Designing an antibody against a Sulfuricurvum nucleotidyltransferase family protein

The starting design is an antibody Fv, numbered sequentially along each chain, against a Sulfuricurvum sp. nucleotidyltransferase family protein, or possibly one domain of it. Every structure and effect here is computed, not measured.

Target: MTKQDVLNYLSSHKEKFQKDFGINKIGLFGSFARDQATQYSDIDLVIEMNPKSLERRIAFKKQVESDLNRSSDVGYMSTLRSFIAKEVSKDIIYV

Starting design: VH: EVQLVESGGGLVQPGGSLRLSCAASGFTFSYYRTHWVRQAPGKGLEWVASISEYFNNKYYADSVKGRFTISADTSKNTAYLQMNSLRAEDTAVYYCARGSRKRFWDFDPMGYWGQGTLVTVSS VL: DIQMTQSPSSLSASVGDRVTITCRASQSIFDFLAWYQQKPGKAPKLLIYSASNLQSGVPSRFSGSRSGTDFTLTISSLQPEDFATYYCQQYLGFRYTFGQGTKVEIK

Predicted complex (target, then binder):
Amino acid sequence: MTKQDVLNYLSSHKEKFQKDFGINKIGLFGSFARDQATQYSDIDLVIEMNPKSLERRIAFKKQVESDLNRSSDVGYMSTLRSFIAKEVSKDIIYV
Amino acid sequence: EVQLVESGGGLVQPGGSLRLSCAASGFTFSYYRTHWVRQAPGKGLEWVASISEYFNNKYYADSVKGRFTISADTSKNTAYLQMNSLRAEDTAVYYCARGSRKRFWDFDPMGYWGQGTLVTVSS
Amino acid sequence: DIQMTQSPSSLSASVGDRVTITCRASQSIFDFLAWYQQKPGKAPKLLIYSASNLQSGVPSRFSGSRSGTDFTLTISSLQPEDFATYYCQQYLGFRYTFGQGTKVEIK
Repeated sequence: MTKQDVLNYLSSHKEKFQKDFGINKIGLFGSFARDQATQYSDIDLVIEMNPKSLERRIAFKKQVESDLNRSSDVGYMSTLRSFIAKEVSKDIIYV
Repeated sequence: EVQLVESGGGLVQPGGSLRLSCAASGFTFSYYRTHWVRQAPGKGLEWVASISEYFNNKYYADSVKGRFTISADTSKNTAYLQMNSLRAEDTAVYYCARGSRKRFWDFDPMGYWGQGTLVTVSS
Repeated sequence: DIQMTQSPSSLSASVGDRVTITCRASQSIFDFLAWYQQKPGKAPKLLIYSASNLQSGVPSRFSGSRSGTDFTLTISSLQPEDFATYYCQQYLGFRYTFGQGTKVEIK
């Protein structure tokens, strides 16, 4: 599974994710965004979800993991304030 | 090759203080959550404290809140547990543990454990 | 606070027996449940994560399942090296709780 596979998946489901989970923006970062993913790499995503909901974030995460058969780490962009924001902003790709 | 080595345990009087260390190797410390878990003699496991250095977030069990402080020094790849106002019920083996995977937000079990260090609080 | 009620507190079984240990969460924790094995004098070892996923290097005789807030660890054919104490642990959020443990003794 490549960076482009993940980006195509996210782009094609963007409207569904808005409808089902209230997600307004999705960014891919980390090893997939750098074209350095291995068979052990997680899919690293940042989202904007309004209003925030732990249940919807978990449901979204499970949907992505089921559809792509790969573990994911999903967080809110609004929680990035320091070292993480610097790391994420290097590589992030919005869909 | 991931290793966690606890140190700093010992005998201390009630009301005393002790600082535990967890020296880590084989991974980049700041990308993982670090936990302290204790086990009183003949008893079960009890979570004590956790730190997410990446977010500078600290979490404590109610039984130790206000008395214990978790911290980390990323330049030394070391986590600490400062234990103040110690009580007899704090007597336990204290384990350092690390989350299984590199995680920023997702919830993660404790995949790696040190050998433990014994703390005895007694007159 | 999320409570984890584990049962039984101890059991005795023979080599080859099927062993079942249960945990109940006091509220929904989704699949954020782990099982650990602890042998005398040693640190705990992660066996199962996400309720049913086997940790790398753990024998396939171990399995985990979930029904709502009820979680089960099964050892399909008990081996002599499985003599240990087993703990469940919820890891929803950042406040962790363990079950009280189940001591498995070989007859």

Heavy-chain Arg101 and Arg103 form salt bridges with target Asp42. Heavy-chain Phe104, Trp105 and Asp106 hydrogen-bond through their backbones to target strand residue Asp73, while the light chain meets the helix bearing target Ile58 and Lys62. Each design is compared with the reference, the best so far.

Problem: Does swapping heavy-chain Lys102 to Pro and Phe107 to Asp gain or lose predicted affinity?

Solution: It loses a great deal, and no reliable pose emerges. Lys102 grazes target Asp42, and Phe107 rests on target Leu54. Proline may distort the loop, or aspartate may suit leucine poorly; the effects cannot be separated.

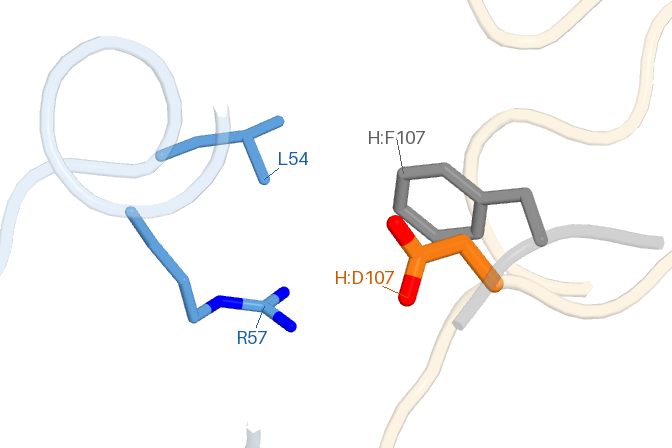
Heavy-chain Phe107 to Asp near target Leu54 and Arg57, with the old side chain gray, the new orange and target residues blue. In every panel, a dashed line is a polar contact in that particular model; a bond that most other predictions lack is treated as absent in the text.

Problem: Explain how heavy-chain Arg101 to Val compares with the reference.

Solution: Predicted affinity falls sharply, with no dependable pose. Arginine pairs with target Asp42 and hydrogen-bonds to the backbone of target Tyr40, and valine's side chain can do neither.

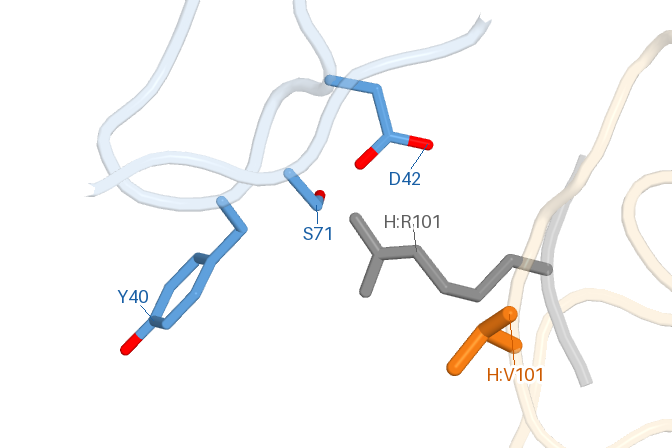
Heavy-chain Arg101 to Val near target Tyr40, Asp42 and Ser71.

Problem: Does heavy-chain Phe104 to Arg, with light-chain Phe32 to Trp, make a weaker binder?

Solution: Yes, it is predicted weaker. Arg104 stays against target Phe29 and adds a salt bridge to target Asp44, and Trp32 keeps target Ile58, but heavy-chain Phe107 leaves target Leu54. A new salt bridge evidently guarantees nothing, though either swap could be responsible.

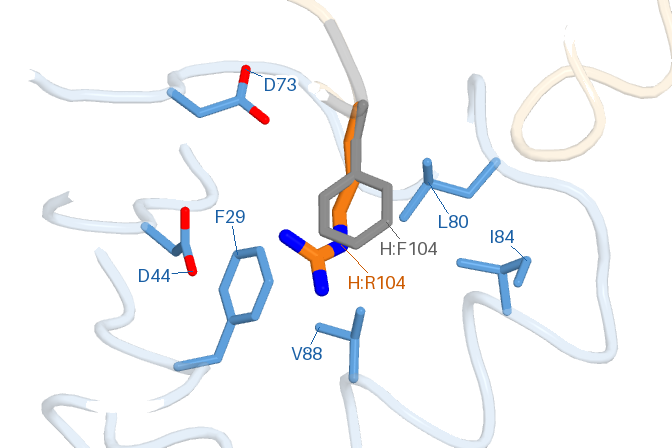
Heavy-chain Phe104 to Arg near target Phe29, Asp44 and Asp73.

Problem: Does light-chain Leu92 to Gly do anything to binding?

Solution: Yes, predicted binding weakens greatly and the pose becomes uncertain. Leucine only brushes target Leu54 and Ile58, too little to explain this; perhaps its bulk supports the neighboring loops.

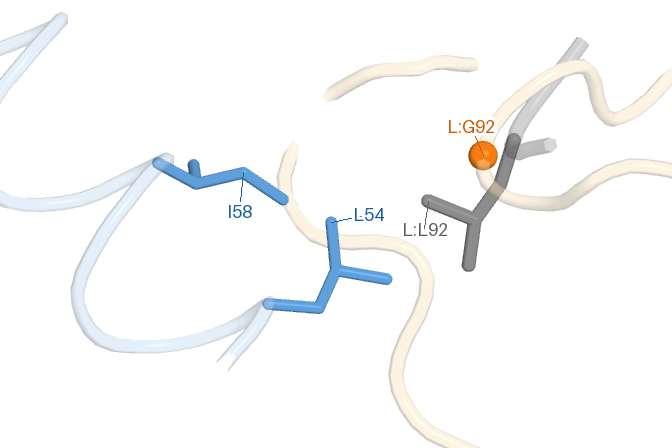
Light-chain Leu92 to Gly near target Leu54 and Ile58.

Problem: Is heavy-chain Arg101 to Thr predicted to improve on the reference?

Solution: No, it is a step backward, without a trustworthy pose. Threonine is polar, but probably too short to reach target Tyr40, and has no charge for target Asp42.

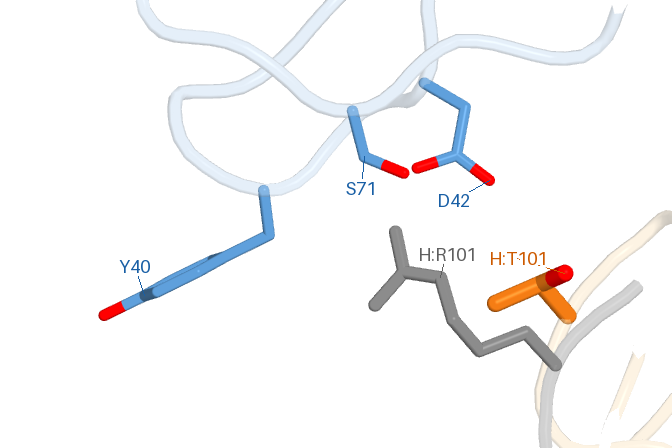
Heavy-chain Arg101 to Thr near target Tyr40, Asp42 and Ser71.

Problem: Does light-chain Leu92 to Gln gain or lose affinity?

Solution: It loses predicted affinity. Glutamine still grazes target Leu54 but misses Ile58, and heavy-chain Arg101 loses its bond to target Tyr40. The milder loss than with glycine suggests that both bulk and hydrophobicity help.

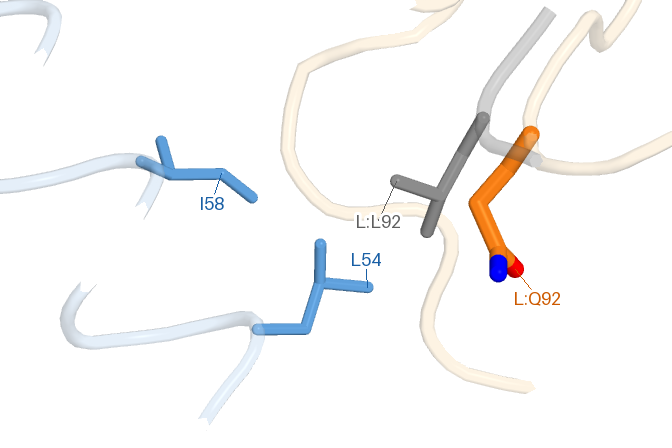
Light-chain Leu92 to Gln near target Leu54 and Ile58.

Problem: Explain how heavy-chain Arg101 to Tyr compares with the reference.

Solution: Predicted affinity drops steeply, and no convincing pose is found. Tyrosine is large and can donate a hydrogen bond, but like valine and threonine it is neutral, suggesting that target Asp42 wants a positive partner.

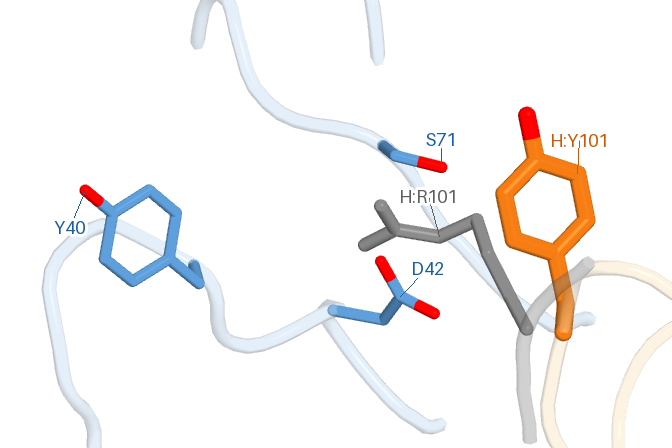
Heavy-chain Arg101 to Tyr, overlaid on the earlier pose, near target Tyr40, Asp42 and Ser71.

Problem: Does heavy-chain Glu53 to Arg make a weaker binder?

Solution: No, it is predicted stronger and becomes the reference. Glutamate has no steady contact, and arginine merely skims target Ile84, so the effect may be indirect. Heavy-chain Asp106 moves its salt bridge from target Lys61 to Arg57 and loses its backbone bond to target Asp73, while heavy-chain Phe107 settles against target Arg57 and Lys61.

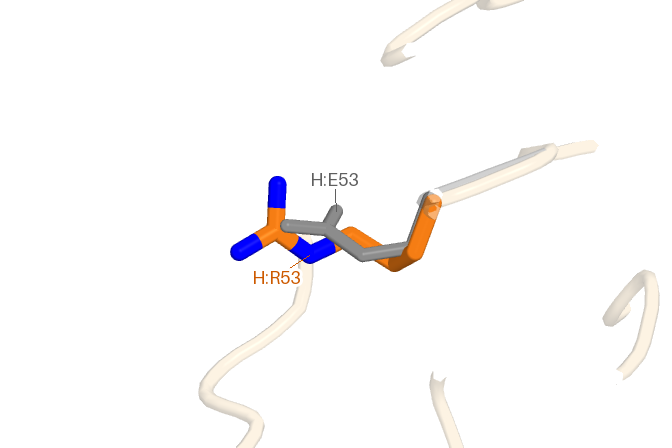
Heavy-chain Glu53 to Arg, with the old binder overlaid on the new pose and no target residue close enough to draw.

Problem: Does heavy-chain Trp105 to Phe do anything to binding?

Solution: Not really; it is predicted neutral, so Trp105 stays. The smaller ring gives up target Leu80, keeps Phe29, Val46 and the Asp73 to Gly75 stretch, and gains a backbone bond to Asp73. Either ring seems adequate for this largely hydrophobic patch.

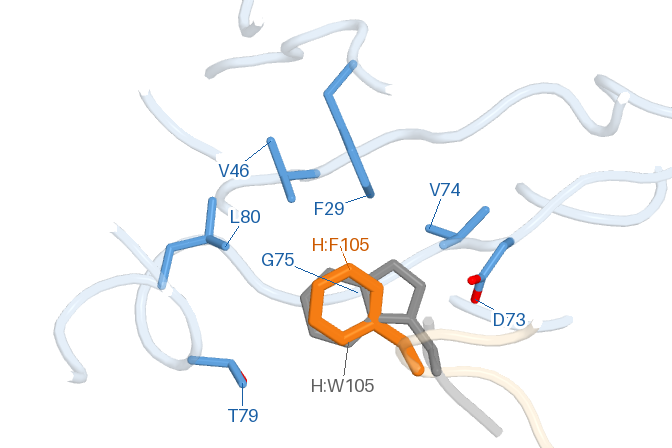
Heavy-chain Trp105 to Phe near target Phe29, Val46, Gly75 and Leu80.

Problem: Is heavy-chain Phe104 to Tyr predicted to improve on the reference?

Solution: No, it is roughly equal and is not kept. The ring holds target Phe29 but trades packing on Asp44 and Asp73 for Leu80, Ile84 and Val88. Contacts lost with target Arg57 and Lys61 may offset any benefit.

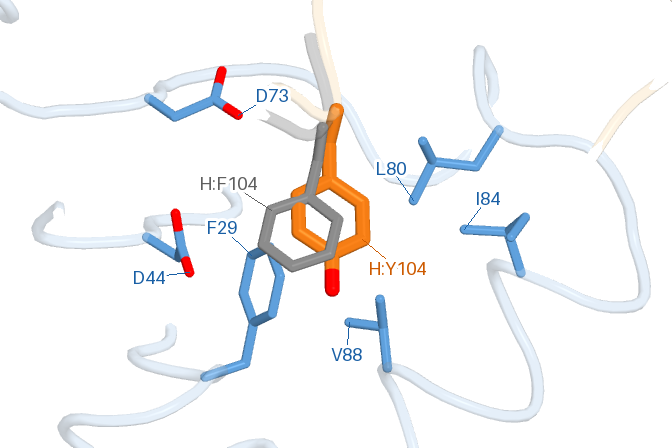
Heavy-chain Phe104 to Tyr near target Phe29, Leu80, Ile84 and Val88.

Problem: Does combining heavy-chain Phe55 to Ser, Phe104 to Tyr and Trp105 to Phe gain or lose affinity?

Solution: It gains predicted affinity, and all three enter the reference. Position 55 shifts from grazing target Leu80 to grazing Thr79 and Arg81, and heavy-chain Tyr54 gains a backbone bond to target Arg81. Tyr104 reaches target Leu80 and Ile84, and Phe105 adds target Tyr76. Both ring swaps are neutral alone, so the gain could come from serine or from the combination.

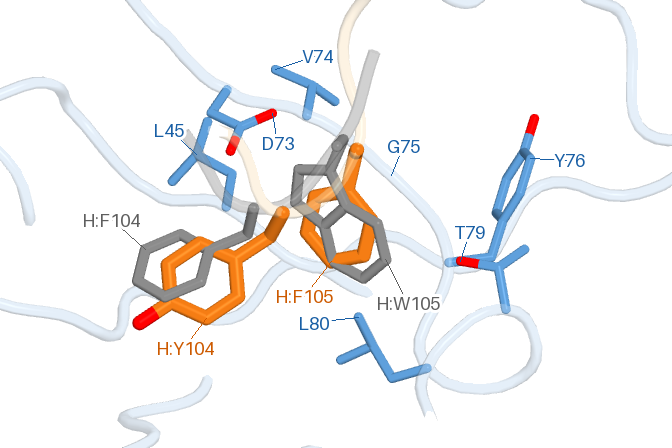
Heavy-chain Trp105 to Phe and Phe104 to Tyr near target Asp73, Tyr76 and Leu80.

Problem: Explain how heavy-chain Arg53 to Ser, Tyr54 to Leu and Phe105 to Met together compare with the reference.

Solution: They lose predicted affinity. Positions 53 and 54 both forfeit hydrogen bonds to target Arg81, and Leu54 only skims target Phe83 and Ile84. Met105 packs against just target Phe29 and Gly75, abandoning much of the ring's patch. Any of these losses could matter.

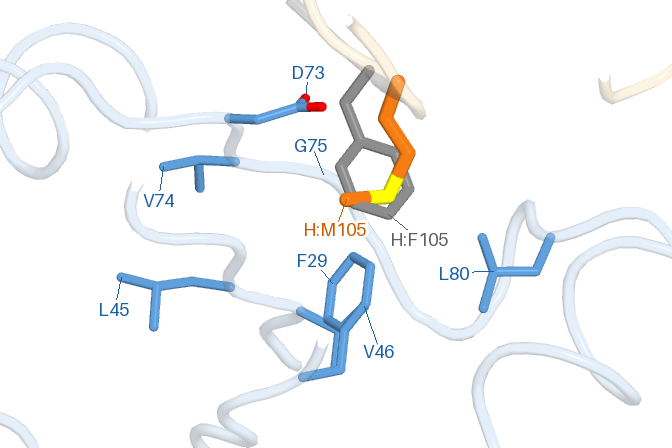
Heavy-chain Phe105 to Met near target Phe29, Val46, Gly75 and Leu80.

Problem: Does heavy-chain Ser55 to Gln, with Asp106 to Leu, make a weaker binder?

Solution: No, it is predicted stronger, and both join the reference. The longer glutamine packs against and hydrogen-bonds to target Thr79. Leu106 sacrifices a salt bridge with target Lys61 but lies against Ile58 and Lys61, keeps the backbone bond to target Asp73, and removes a negative charge beside that acid. Either swap may contribute.

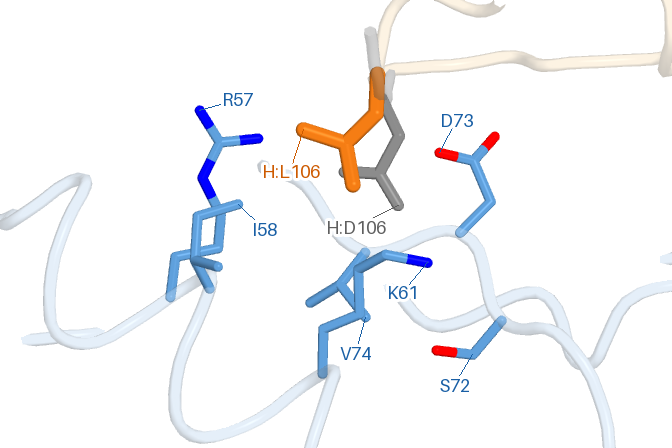
Heavy-chain Asp106 to Leu near target Ile58, Lys61 and Asp73.

Problem: Does heavy-chain Tyr104 to Phe do anything to binding?

Solution: Yes, it greatly weakens predicted binding. The ring keeps target Phe29 and Asp44 but loses Ile84 and Val88, and heavy-chain Phe105 and Leu106 lose target Tyr76 and Ile58, respectively. Since the two rings tie in an earlier design, tyrosine's value seems to depend on its neighbors.

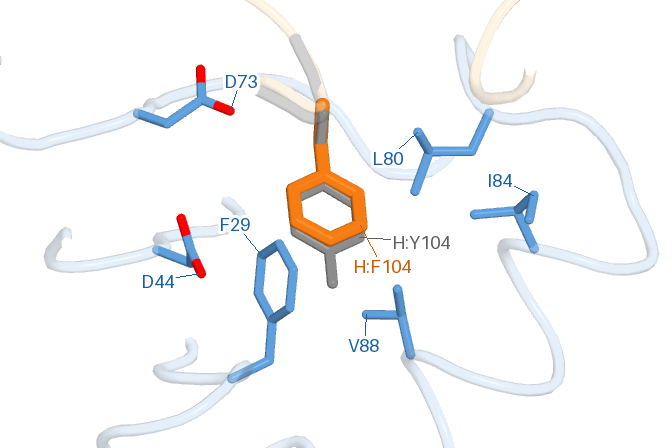
Heavy-chain Tyr104 to Phe near target Phe29, Asp44, Ile84 and Val88.

Problem: Is heavy-chain Tyr104 to Asp predicted to improve on the reference?

Solution: No, it is a long step backward, with no reliable pose. Aspartate probably cannot cover target Phe29, Ile84 and Val88, and would bring negative charge near target Asp44 and Asp73.

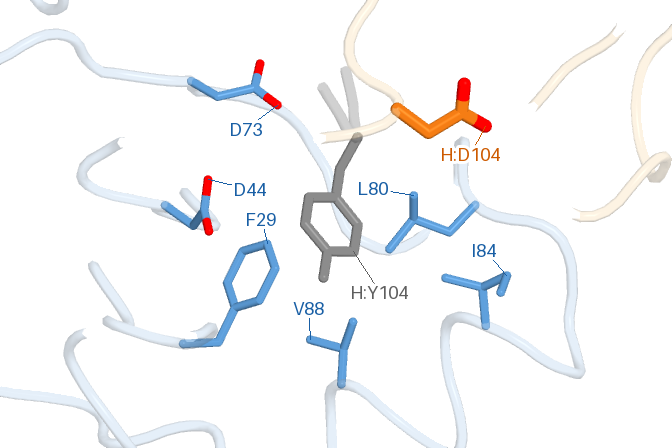
Heavy-chain Tyr104 to Asp, overlaid on the earlier pose, near target Phe29, Asp44 and Asp73.

The best design carries heavy-chain Arg53, Gln55, Tyr104, Phe105 and Leu106. It has a confidently modelled interface and is predicted to bind far better than the start.

Final design: VH: EVQLVESGGGLVQPGGSLRLSCAASGFTFSYYRTHWVRQAPGKGLEWVASISRYQNNKYYADSVKGRFTISADTSKNTAYLQMNSLRAEDTAVYYCARGSRKRYFLFDPMGYWGQGTLVTVSS VL: DIQMTQSPSSLSASVGDRVTITCRASQSIFDFLAWYQQKPGKAPKLLIYSASNLQSGVPSRFSGSRSGTDFTLTISSLQPEDFATYYCQQYLGFRYTFGQGTKVEIK

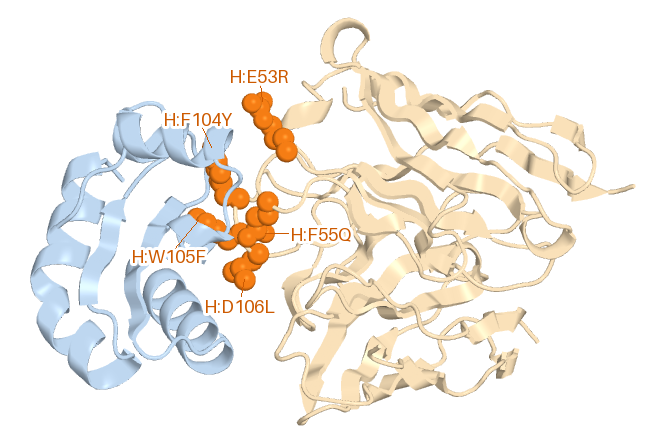
The final complex, with the target pale blue, the binder pale orange and changed side chains as orange spheres.

The predictions favor heavy-chain arginines at 101 and 103 facing target Asp42, and backbone bonds from 104 through 106 to target Asp73. Around target Phe29 they favor aromatic rings, with heavy-chain Tyr104 reaching target Ile84 and Val88 and Phe105 covering target Val46. They also favor heavy-chain Arg53 near target Ile84 and, as a pair, Gln55 at target Thr79 and Leu106 at target Ile58, where light-chain Phe30 and Phe32 also pack. They disfavor neutral replacements for heavy-chain Arg101, charge at heavy-chain 104, removing the Tyr104 hydroxyl in the final setting, and tiny or polar replacements for light-chain Leu92.